Q: The target is the molybdopterin converting factor small subunit from Actinomycetes.

Target sequence: MSDIQVILSSSLARFTGGVRKFSVPGGTVRQVMERVSELYPSLSGRVVDEHLEPMPFVRIYVGDEDVRDLGSIDSVIAPDATVSILTAVAGG

Starting minibinder sequence: PSPGERADQALIALLDRARRISRRRPRGARRVRRLVNRAIDRYVDGEGAESIQALMRELERLA

A: Every structure and binding outcome here is a prediction from a modelled interface, not a measurement.

Q: What does Y43W, in the binder's second helix, do?

A: It is predicted to strengthen binding greatly. Tyrosine rests against target S9, whereas tryptophan spreads across target I7, L8, S9, R20, S84 and L86, with a backbone hydrogen bond to R20. The pose shifts and binder V44 leaves target K21, but the larger ring probably buries enough surface to compensate. This mutant becomes the running best.

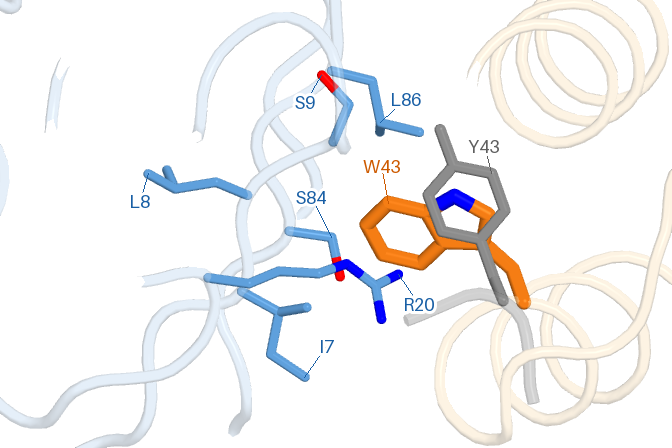
Y43W beside target I7, L8, S9, R20, S84 and L86, with the old side chain gray, the new one orange and target residues blue. Throughout, dashed lines are the polar contacts of just the one model drawn; the text goes by what most predictions agree on, which may be fewer bonds.

Q: How about D16W, in the first helix?

A: The predicted effect is negative. Aspartate forms a salt bridge with target R59, while tryptophan finds no lasting partner. The binder also repositions, and its D8 loses hydrogen bonds to the backbone of target S10 and S11.

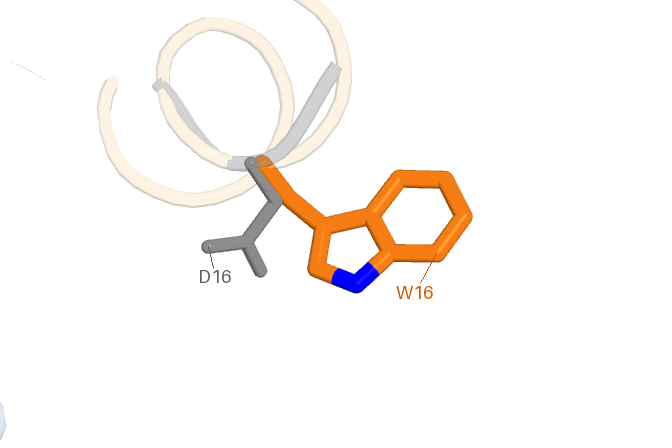
D16W, with the old binder laid onto the new pose and no target residue near enough to draw.

Q: What happens with W43Q?

A: Binding is predicted to weaken sharply. Glutamine hydrogen-bonds to target R20 and the backbone of L8, but those bonds apparently cannot replace the ring's broad packing.

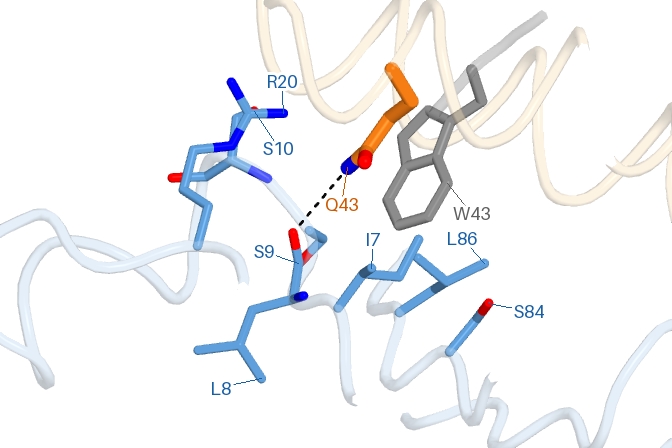
W43Q with target I7, L8, S9, S10, R20, S84 and L86.

Q: And a charge there, W43E?

A: The predicted effect is strongly negative. In a shifted pose, glutamate makes a salt bridge with target R20 and a hydrogen bond to the backbone of target S10. Tryptophan's packing is again gone, suggesting that covering this patch matters more than pairing with its charge.

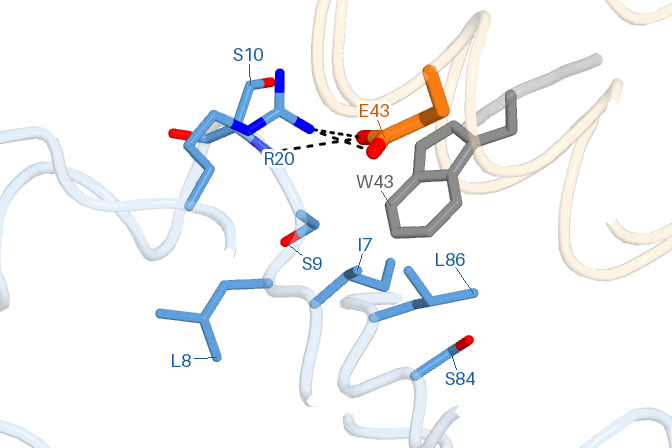
W43E with target I7, L8, S9, S10, R20, S84 and L86.

Q: What about Q9M, in the first helix?

A: Predicted binding is essentially unchanged. Glutamine only grazes target A88 and methionine holds no steady contact, so this position seems to contribute little. The running best keeps Q9.

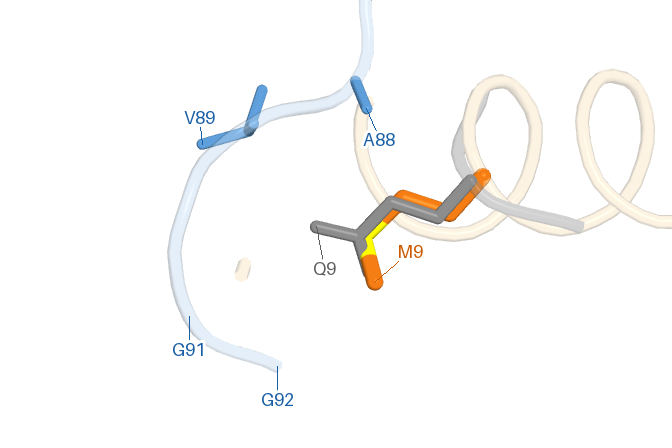
Q9M near target A88, V89, G91 and G92.

Q: How does I12Q fare, a turn further along?

A: It is predicted to weaken binding considerably. Isoleucine lies against target R59, L86, T87 and A88; glutamine retains only R59 and A88. A polar amide is probably a poor match for the hydrophobic surface around target L86.

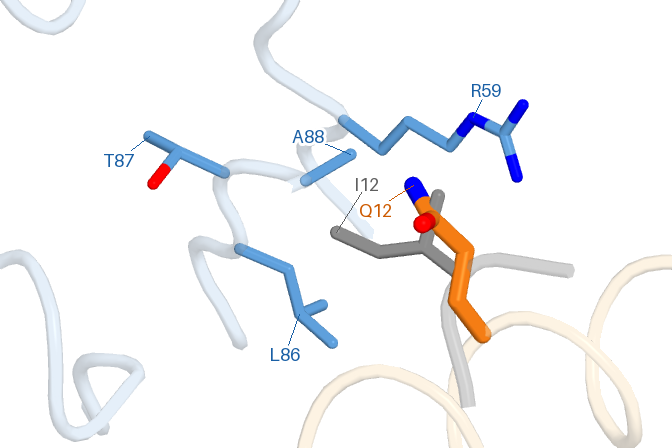
I12Q with target R59, L86, T87 and A88.

Q: And next door, L11I?

A: Here the predicted effect is negative. Both isomers contact target L86, and the mutant even adds packing elsewhere, including binder L15 against that same leucine. The contacts do not explain the decline.

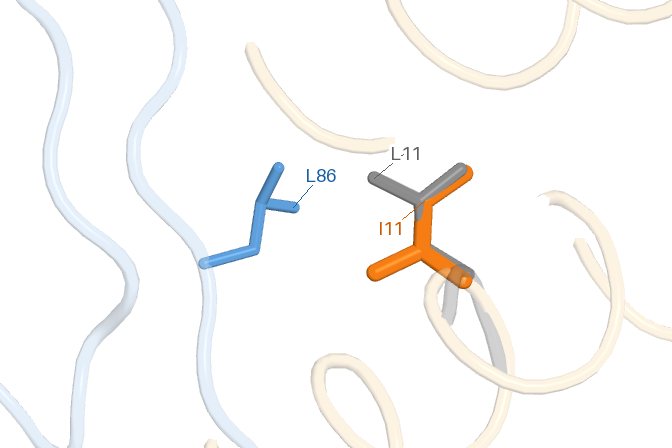
L11I beside target L86.

Q: What does D8Q do, earlier in that helix?

A: It has a large negative predicted effect. Aspartate sits against target S9 and hydrogen-bonds to target S10 and the backbone of S10 and S11. The mutant cannot be placed reliably, so its contacts are unknown. A short, charged side chain may suit these backbone amides and serine hydroxyls better than a longer, neutral one.

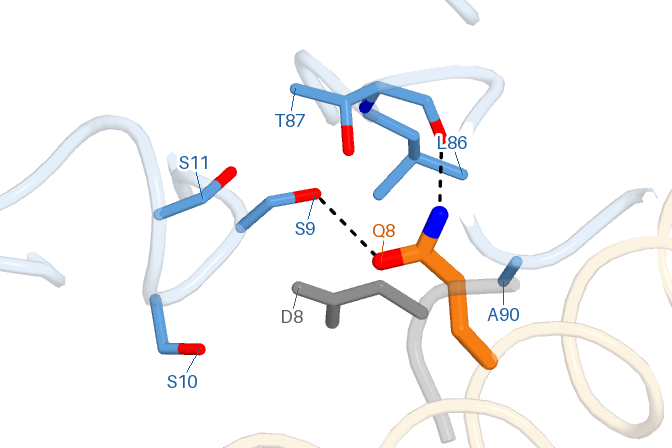
D8Q with target S9, S10, S11, L86, T87 and A90.

Q: What about E5M, near the helix's start?

A: The predicted effect is neutral. Glutamate only brushes target S10 and A90, while methionine leans on A90 and makes a backbone hydrogen bond to S10. These contacts seem to add little, and the mutation is not kept.

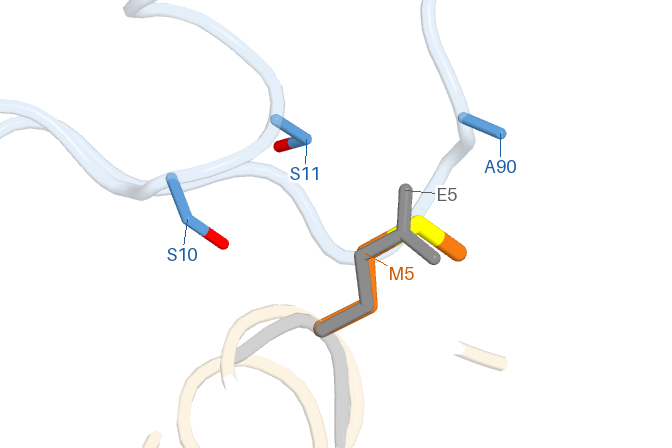
E5M near target S10, S11 and A90.

Q: What follows from D16P?

A: Binding is predicted to weaken greatly. Proline merely skims target R59, so the salt bridge disappears as it does with tryptophan, and binder I12 also loses touch with that arginine. Lacking a backbone amide hydrogen, proline probably disturbs the helix as well.

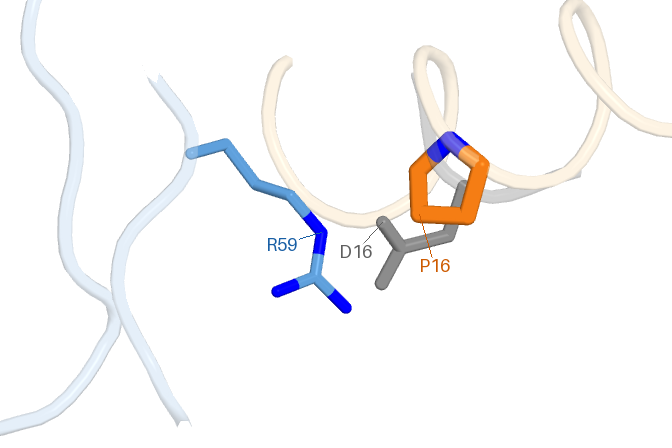
D16P beside target R59.

Q: And its neighbour, L15D?

A: The predicted effect is strongly negative. Leucine rests on the ring of target Y61. Aspartate instead hydrogen-bonds to it and forms a salt bridge with target R59, but sits near the like charge of target D66. Binder R33 also loses its salt bridge with target D64. Repulsion and lost contacts plausibly outweigh the new bonds.

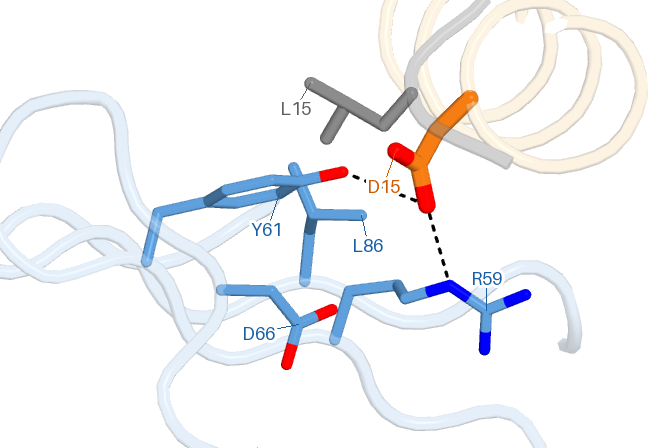
L15D with target R59, Y61, D66 and L86.

Q: Back in the second helix, what does W43M do?

A: It is predicted to weaken binding severely. No trustworthy pose emerges, so there are no new contacts to compare. Hydrophobicity alone seems insufficient, perhaps because a flexible chain cannot span target I7, S9 and L86 as the flat ring does.

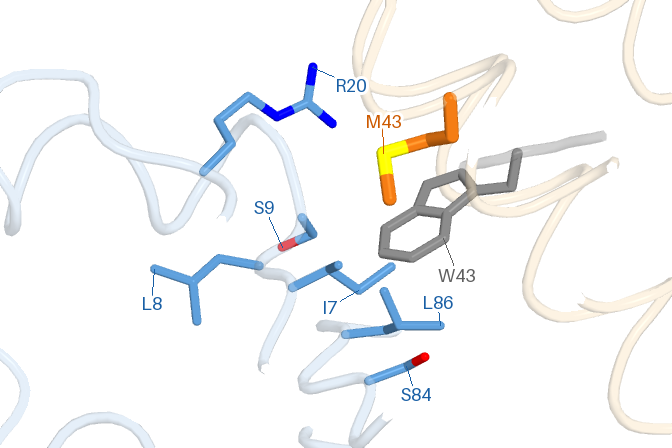
W43M with target I7, L8, S9, R20, S84 and L86.

Q: What about reversing a charge late in the first helix, with R23E?

A: Predicted binding stays about level. Arginine has only marginal contact with target D69, and glutamate engages nothing steadily, which suggests a peripheral position. The running best keeps R23.

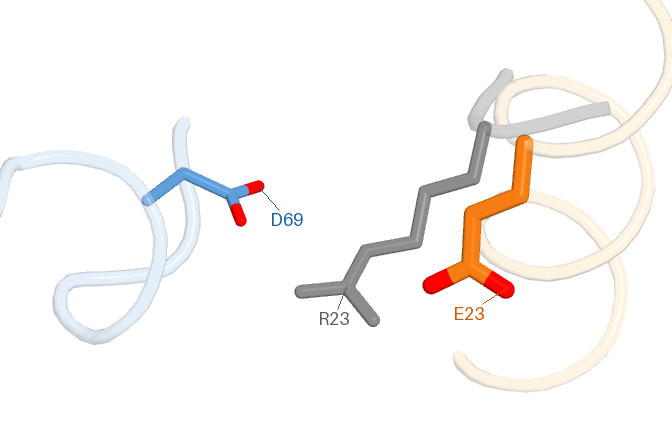
R23E near target D69.

Q: How does L15V compare?

A: Its predicted effect is negative. Valine still meets target Y61, but binder I12 loses contact with target R59. Being shorter and less suited to helices, valine may support this part of the interface less well than leucine.

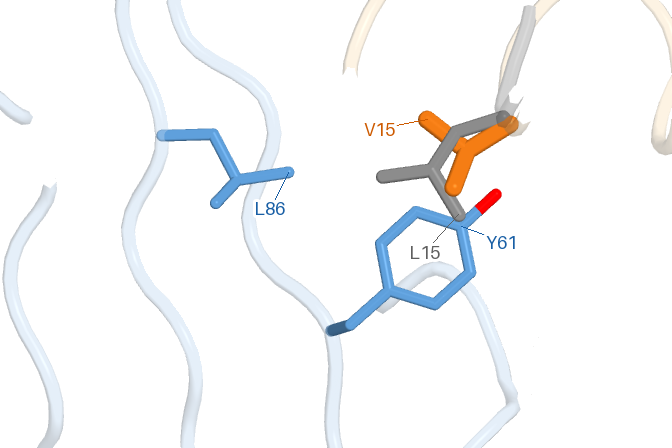
L15V with target Y61 and L86.

Q: And L15P?

A: This mutation is predicted to weaken binding drastically, and the mutant's placement is uncertain. Proline probably distorts the first helix, besides removing the leucine that covers target Y61.

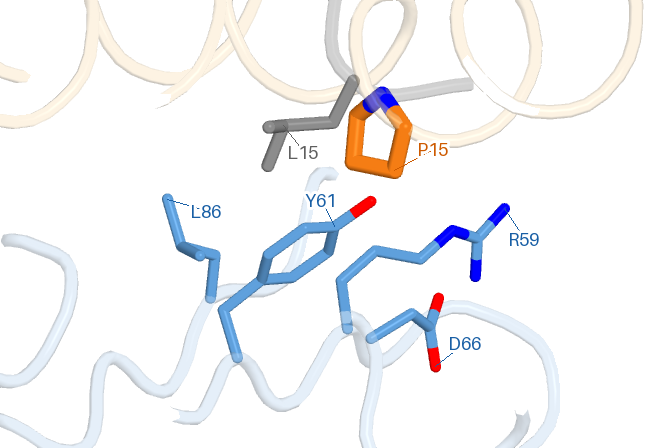
L15P laid onto the earlier design's pose, with target R59, Y61, D66 and L86.

Q: What does A18S do, a turn along that helix?

A: The predicted effect is positive. Alanine has no steady partner, whereas serine's hydroxyl hydrogen-bonds to target D64. The pose shifts: binder E5 meets target V89, and binder D8 trades its bonds to the backbone of target S10 and S11 for a bond to S9 and contact with L86. D16W shows those same side effects, so the serine's bond is the likelier source of the gain. A18S joins Y43W in the running best.

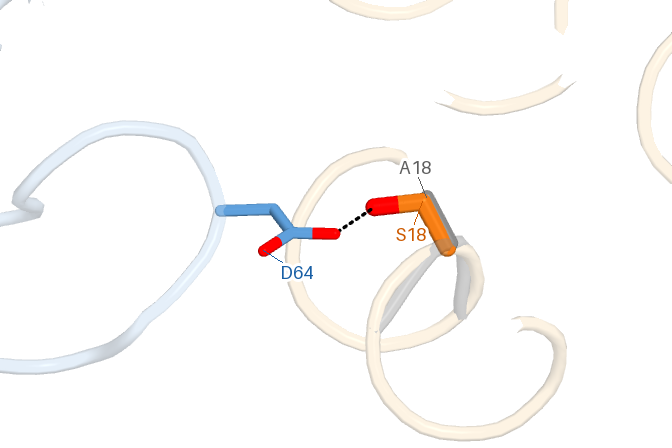
A18S beside target D64, with the old binder laid onto the new pose.

Q: What about V44A, in the second helix?

A: It is predicted to strengthen binding. Alanine preserves valine's contact with target I7 and its backbone hydrogen bond to target R20, while binder D45 gains a salt bridge with target K21. The smaller side chain may give that pair room to meet. V44A is carried forward.

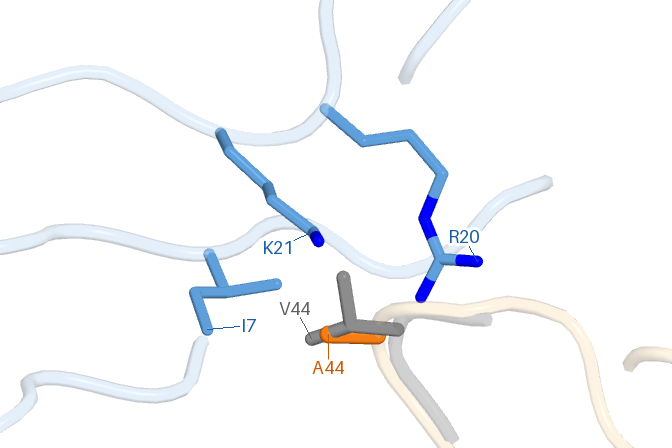
V44A with target I7, R20 and K21.

Q: And G46D, in the loop after that helix?

A: Predicted binding hardly moves. Glycine only grazes target R20, and aspartate forms a salt bridge with it. The cost of shedding water or losing glycine's flexibility may cancel the benefit. The running best keeps G46.

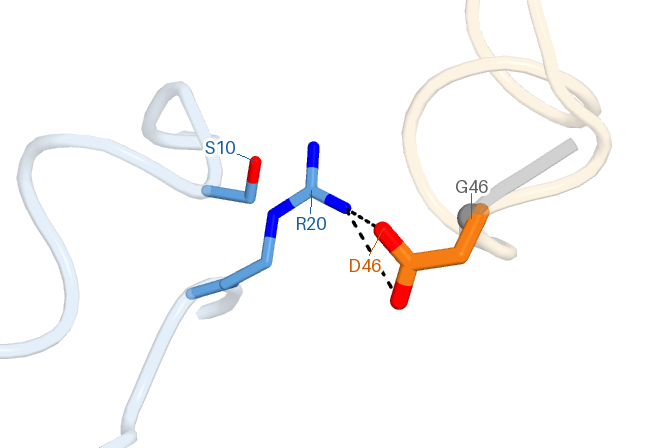
G46D near target S10 and R20.

Q: Which design ranks highest overall?

A: The one combining A18S, Y43W and V44A. It is predicted to bind far more strongly than the start, with a confidently modelled interface.

Its sequence: PSPGERADQALIALLDRSRRISRRRPRGARRVRRLVNRAIDRWADGEGAESIQALMRELERLA

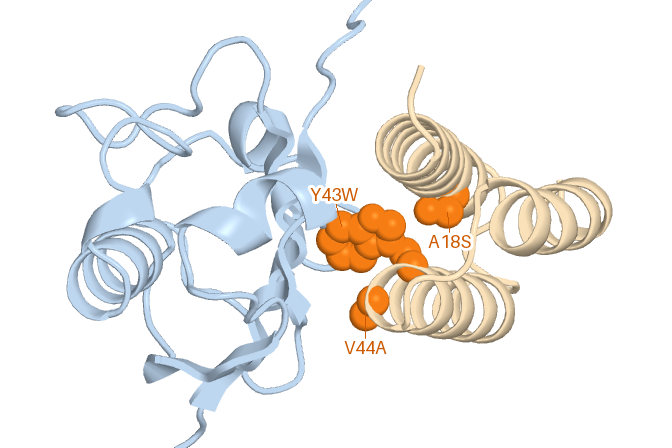
The whole final complex, with the target pale blue, the binder pale orange and the side chains from A18S, Y43W and V44A as orange spheres.

Q: What does this target want from a binder?

A: The predictions favor hydrophobic cover for the target's strands. Binder position 43 does best with tryptophan, spanning target I7, L8, S9, S84 and L86. On the first helix, binder L11 and I12 cover target L86, and binder L15 covers target Y61. Shape appears to matter, since even isoleucine at 11 or valine at 15 weakens predicted binding.

Around that core, they favor short polar side chains: binder D8 bonding to target S9 and T87, binder D16 pairing with target R59, and binder S18 reaching target D64. Alanine is preferred to valine at binder position 44, beside the salt bridge from binder D45 to target K21. The mutations tried at binder positions 5, 9, 23 and 46 make little difference.

The predictions argue against proline within the first helix, replacing the binder's aspartates at 8 and 16, and smaller side chains at 43. They also disfavor polar residues at binder positions 12, 15 and 43, even where these bring new hydrogen bonds or salt bridges.